The target, pyridoxamine 5'-phosphate oxidase from Patulibacter: MSTSLDGRPAELLTGVNFATVVTQDPDGRPHASVAWVHTDGTSVLLNSAEGRRWPRQLRDRGEALVVVRSEENPYEYVEIRARLVEDTHEGAREQIDELSHKYLGKDYPFLQPGEQRIRFGLAPTEVAHRGG

The starting nanobody, numbered sequentially rather than by an antibody scheme: QVQLQESGGGLVQAGGSLRLSCVASGRTLSFDVLVWFRQAPGKERKFVAAIVIKVAFYAESVKGRFTISRDNAKNTVHLQMNSLKPEDTAVYYCHSEDVPRGEEYWGKGTQVTVSS

This is the structural model for those sequences.
């Protein structure tokens, strides 16, 4: 097991692949959500909005499981256990636009009036690459 | 169509063990969120254990006693229940969620009864 986001795990996070973000309620039950993802080589980078379940659960526990499956090879994926280390509204609007360019090729088109975006950085505690 | 079928329930004395199985048909569950729930008579259905790929999650009341695992070759998820207590008596349900499609599936349940 590794804590490094380099090599093939980093390629999966920087590529156009979707993340499954697994957070837990107070009883420990996991809930899974699909999200856009990126990495700067040290952290898992995620974006969300205030009022949603998975940001609330992530904040409550300070940790999540992030799974990124290759869109090119459905048997290849990376599992990342990670701790929340950055949680801020600063730069969150810019980050969602950057993610939107990666996935849609344009600025984020779904921003609602009054919506407050959140920028999350998660530090990996375990990284496992499978099926590669 | 996806179908889930539980087995392995029964009557057991306190301190005993049971192993529940849930077999899926209609699709491979490798990336689904697989959950065991239980429901005692007149109570709400409660979370017991889950597995997401290879990572297990447990309700506090069962940690150290129950172990969830999967057998991908048989498209089966298991719940090994050790050190059973009368309060573990319930119908146990297998549940699967295909996260990208938002589809979820429930088994019909298997009764576990723990006598003192």
């Amino acid at each position: 097991m590794s804590t490094s986001l380099d090599g093939r795990p980093a390629e999966l996070l920087t590529g156009v692949n979707f993340a499954t973000v697994v957070t837990q309620d107070p009883d420990g039950r996991p809930h899974a959500s699909v999200a856009w993802v990126h990495t700067d080589g040290t952290s898992v980078l995620l974006n969300s909005a205030e009022g949603r379940r998975w940001p609330r659960q992530l904040r409550d526990r300070g940790e999540a499981l992030v799974v990124v499956r290759s869109e090119e090879n459905p048997y290849e994926y990376v599992e990342i256990r990670a701790r929340l280390v950055e949680d801020t509204h600063e730069g969150a609007r810019e980050q969602i636009d950057e993610l939107s360019h990666k996935y849609l090729g344009k600025d984020y088109p779904f921003l609602q009036p009054g919506e407050q975006r959140i920028r999350f950085g998660l530090a990996p505690t375990e990284v496992a690459h499978r099926g590669g | 169509q996806v179908q889930l079928q539980e087995s392995g329930g029964g009557l057991v004395q306190a301190g005993g063990s049971l192993r529940l199985s849930c077999v899926a048909s209609g699709r491979t569950l490798s990336f689904d969120v697989l959950v065991w729930f239980r429901q005692a008579p007149g109570k709400e259905r409660k979370f017991v254990a889950a597995i997401v790929i290879k990572v297990a999650f447990y309700a506090e009341s069962v940690k150290g006693r129950f172990t969830i695992s999967r057998d991908n070759a048989k498209n089966t998820v298991h719940l090994q229940m050790n050190s059973l207590k009368p309060e573990d008596t319930a119908v146990y349900y297998c549940h699967s969620e295909d996260v990208p499609r938002g589809e979820e599936y429930w088994g019909k349940g298997t009764q576990v009864t723990v006598s003192s």

The site lay mostly on the target's strands, where nonpolar V22, P30, A32, L65 and V67 sat among Q24, R29, R69, Y77, E79 and R81. The nanobody met it with all three CDRs, plus framework residues F37 and F47. All structures and outcomes here were computed, and none was tested experimentally.

## Mutant 1: F57D

Binder F57, in CDR2, rested against target V22, Q24 and P30. With F57D, the nanobody was predicted to bind far less avidly than the starting design. No reliable pose emerged, probably because a small, charged side chain could not cover that largely nonpolar patch.

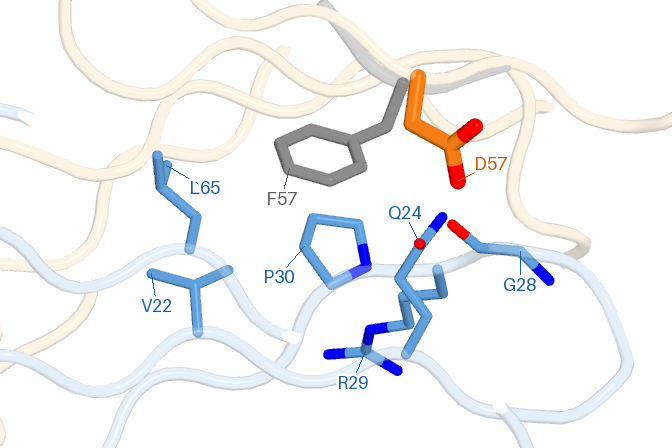
F57D laid onto the earlier pose near V22, Q24 and P30, with the old side chain gray, the new one orange and target residues blue. These views use one predicted model apiece and draw its polar contacts as dashes; some don't hold up in repeat predictions, and the text doesn't count them.

## Mutant 2: F31L + F57H + Y58N + P100G

Binder F31 lay against target R69 and Y77, and F57 covered its patch, while Y58 grazed target D27 and P100 grazed V34. The combination was predicted to be very unfavorable for binding. It gave no dependable pose. Losing F57 was a plausible cause, but the four replacements could not be separated.

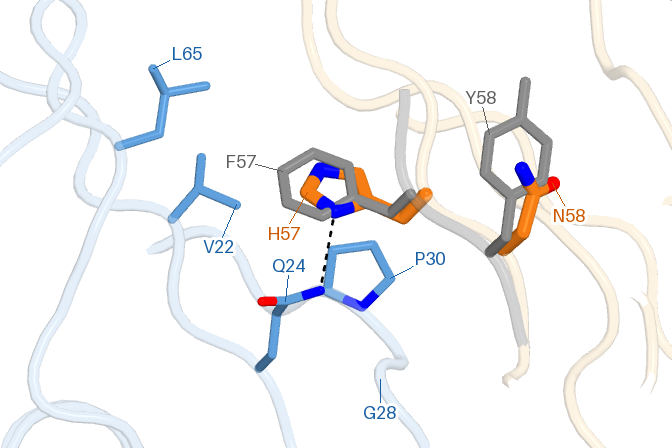
F57H and Y58N, with target V22, Q24 and P30.

## Mutant 3: V55I

Binder V55, in CDR2, touched target L65 and R81. V55I did not appreciably alter predicted binding and was not kept. Isoleucine retained L65 but not R81, suggesting that either branched hydrophobe served here.

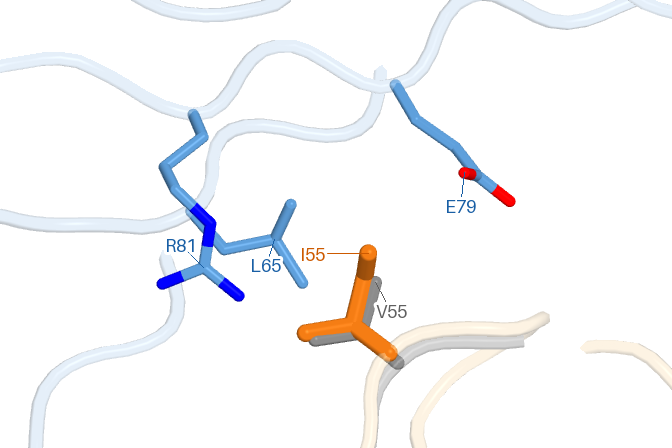
V55I beside target L65, E79 and R81.

## Mutant 4: F31D

In CDR1, binder F31 leaned on target R69 and Y77. F31D was predicted to be beneficial, and this mutant became the current lead. D31 formed a salt bridge with R69, and binder K54 no longer sat against the like-charged target R130. Either electrostatic change could have outweighed the lost aromatic packing.

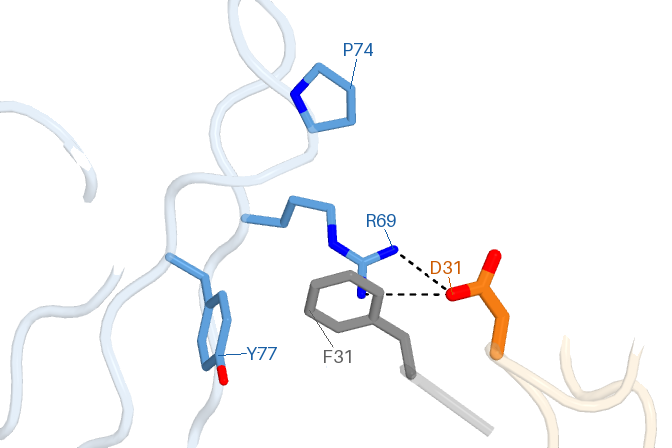
F31D with target R69, P74 and Y77.

## Mutant 5: V99T

Binder V99, in CDR3, sat on target A32. The V99T mutant was expected to bind less avidly than the current lead. Threonine still touched A32 and has nearly valine's shape, so the likely cost was a hydroxyl placed against a nonpolar surface without a hydrogen-bond partner.

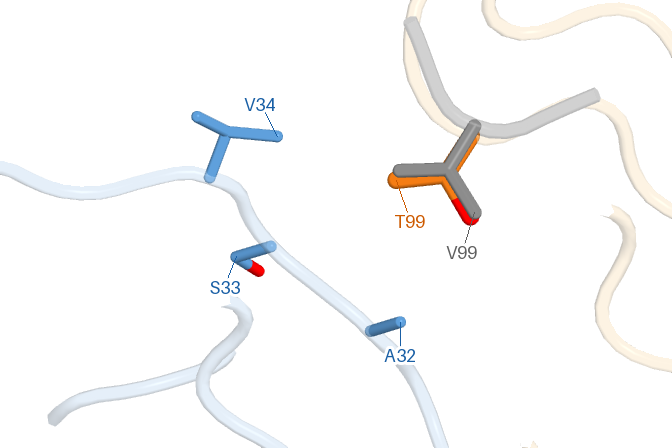
V99T next to target A32, S33 and V34.

## Mutant 6: P100V

In the current lead, binder P100 had no consistent contact with the target. P100V was predicted to be favorable for binding and was carried forward. Valine only brushed target V34, too little to explain the gain, though removing proline may have let CDR3 settle differently.

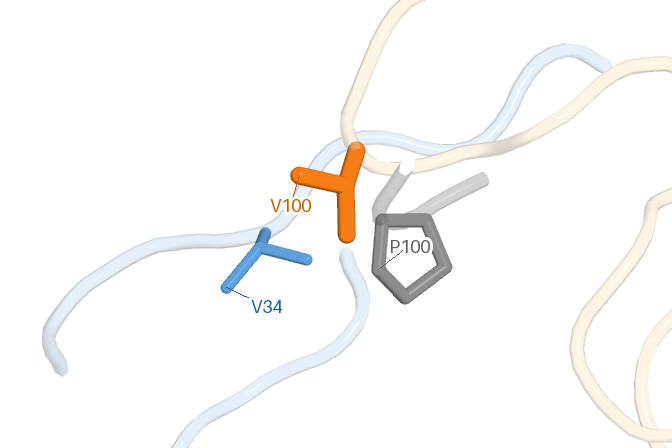
P100V near target V34.

## Mutant 7: F57M

The ring of binder F57 still covered target V22, Q24 and P30. F57M sharply reduced predicted binding. The model found no convincing pose. Since methionine is also hydrophobic, the patch seemed to need the flat, rigid face of a ring as well.

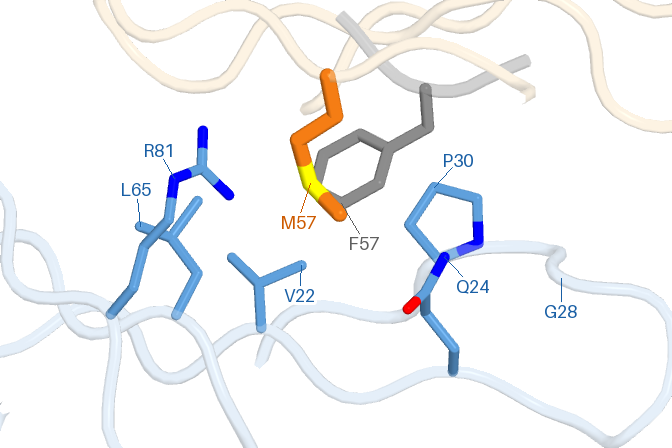
F57M with target V22, Q24, P30 and L65.

## Mutant 8: I53N

Binder I53, in CDR2, now rested on target V67. I53N was predicted to be detrimental to binding. Asparagine touched target Y77 and hydrogen-bonded to E79, but left V67. The new bond apparently did not repay the lost hydrophobic contact.

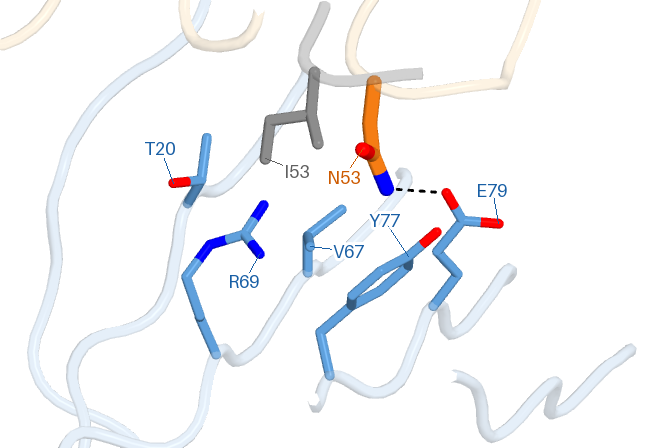
I53N among target V67, Y77 and E79.

## Mutant 9: V55Q

Binder V55 lay against target L65. With V55Q, the nanobody was expected to bind far less avidly than the current lead. Glutamine kept L65 and added hydrogen bonds to target E79 and R81, so the contacts alone did not explain the drop. Perhaps stripping water from these polar groups cost more than the bonds returned.

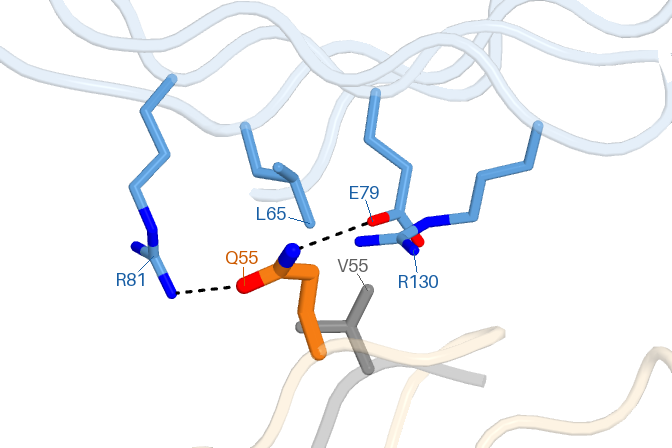
V55Q with target L65, E79 and R81.

## Mutant 10: I53S

Binder I53 had target V67 as its packing partner. I53S was predicted to be unfavorable for binding. Serine gave up V67 to touch and hydrogen-bond with target E79. The backbone of binder K54 also bonded to E79, but that lysine was back against target R130. As with asparagine, uncovering V67 was the likely problem, here perhaps joined by charge repulsion.

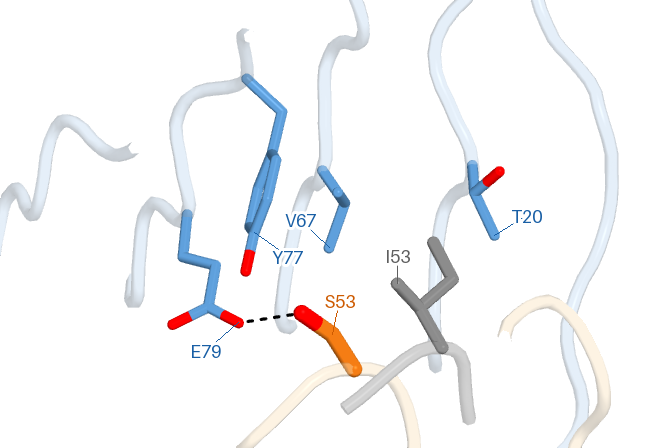
I53S near target V67, Y77 and E79.

## Mutant 11: V99P

Binder V99 contacted target A32 and S33 at this stage. V99P boosted predicted binding, and the mutant took over as the current lead. Proline touched only A32, so added contact was not the explanation. Unlike threonine it kept the spot nonpolar, and it may have stiffened CDR3 in a suitable shape.

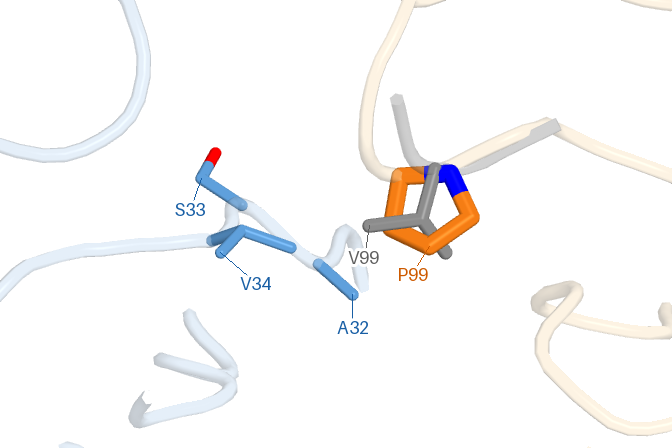
V99P beside target A32, S33 and V34.

## Mutant 12: A50I + V52N + E97Y + P99M

Binder A50 touched target P30, V52 touched V22 and P30, and P99 sat on A32. Binder E97 made a hydrogen bond to target H31 and a salt bridge with R53. This set was predicted to be highly detrimental to binding. No trustworthy pose remained. Crowding at 50, polarity at 52 or the CDR3 changes could each have contributed.

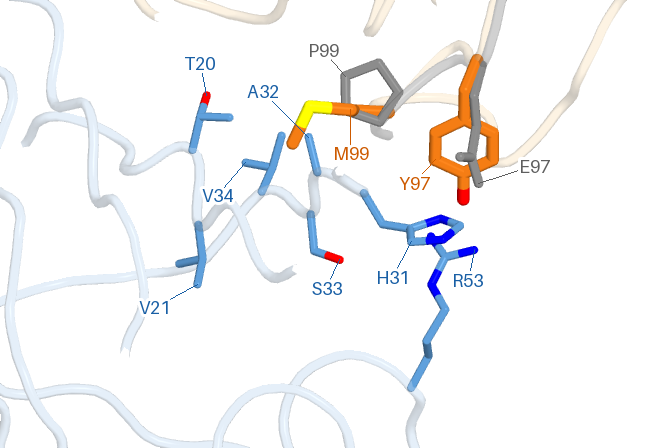
E97Y and P99M laid onto the earlier pose, near target H31, A32 and R53.

## Mutant 13: F57W

Binder F57 again spanned target V22, Q24 and P30. The F57W mutant was expected to bind less avidly than the current lead. Tryptophan kept all three contacts and reached target L65, while binder I53 picked up target Y77. An aromatic ring thus preserved the pose where aspartate and methionine had not, but the larger one presumably fitted less comfortably.

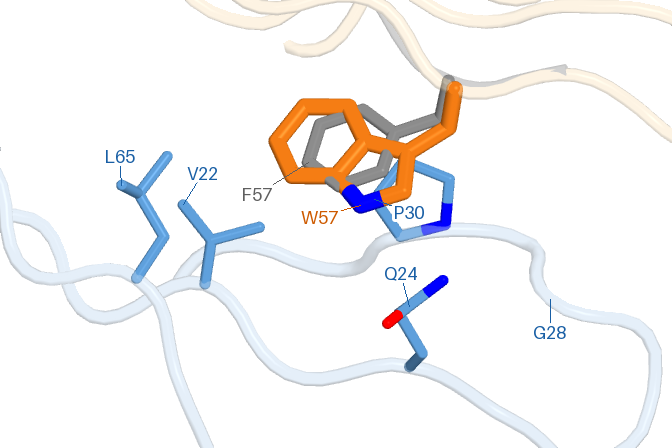
F57W with target V22, Q24, P30 and L65.

## Mutant 14: A56T

Binder A56, in CDR2, made no lasting contact with the target. A56T was predicted to be roughly neutral for binding and was not adopted. Threonine found no partner either, which probably explained the indifference.

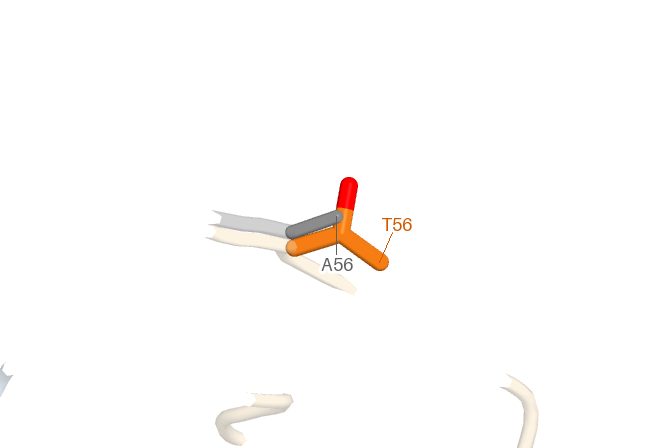
A56T, with no target residue close enough to be drawn.

## Mutant 15: I53M + K54F + E97K + E103K

Binder I53 rested on target V67, and K54 skimmed Y77. Binder E97 paired with target H31 and R53, while E103 had no regular partner. Together, the replacements boosted predicted binding, and all four entered the current lead.

M53 kept V67 covered, and F54 packed against Y77. K97 lost both of the glutamate's interactions and sat near the like-charged R53, while K103 stayed clear of the target. Better nonpolar packing in CDR2 may have outweighed a penalty at 97, but no replacement was tested alone.

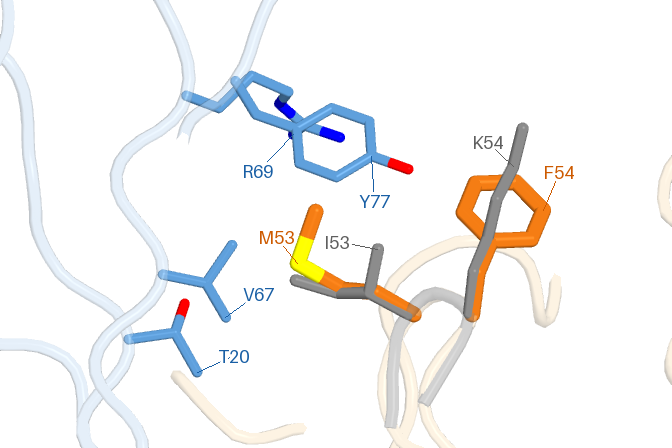
I53M and K54F with target V67, R69 and Y77.

## Mutant 16: V55I

With M53 and F54 now beside it, binder V55 still touched target L65. V55I was predicted to be about neutral, so valine stayed. Isoleucine held L65 and also reached target E79, but a nonpolar contact with an acidic residue presumably offered little.

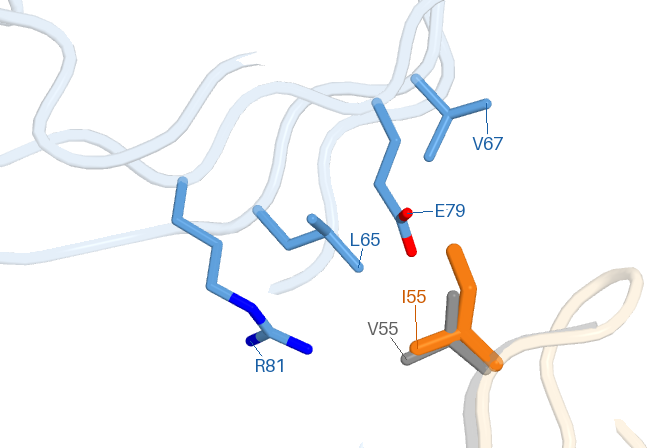
V55I among target L65, V67, E79 and R81.

## What the predictions favored

The best design was mutant 15, which carried F31D + I53M + K54F + E97K + V99P + P100V + E103K. It had a confidently modelled interface and was predicted to bind far better than the starting nanobody.

Its sequence: QVQLQESGGGLVQAGGSLRLSCVASGRTLSDDVLVWFRQAPGKERKFVAAIVMFVAFYAESVKGRFTISRDNAKNTVHLQMNSLKPEDTAVYYCHSKDPVRGKEYWGKGTQVTVSS

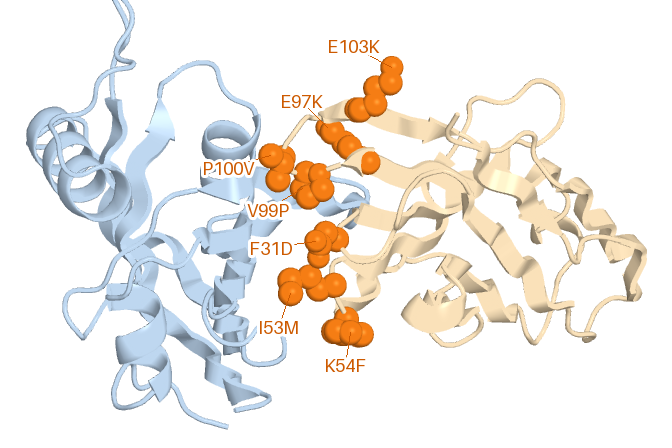
The final complex, with the target pale blue, the binder pale orange and side chains that differ from the start as orange spheres.

The predictions favored a mostly nonpolar binding face built around binder F57 on target V22, Q24 and P30, where no substitute matched phenylalanine. Binder A50 and V52 shared the P30 patch, with framework F37 on target R29 and F47 along D27 to P30, though none of these was varied alone.

Around that core, the preferred binder residues were isoleucine or methionine at 53 over target V67, valine or isoleucine at 55 against L65, and proline at 99 on A32. Aspartate at 31 suited target R69, and valine did better than proline at 100. Binder F54 on target Y77 was supported only as part of a group, and K97 beside target R53 should not be read as a preference for like charges.

The changes to avoid were removing or enlarging the ring at 57 and putting polar side chains at 53, 55 or 99. At 53 and 55, even new hydrogen bonds to the target came with weaker predicted binding.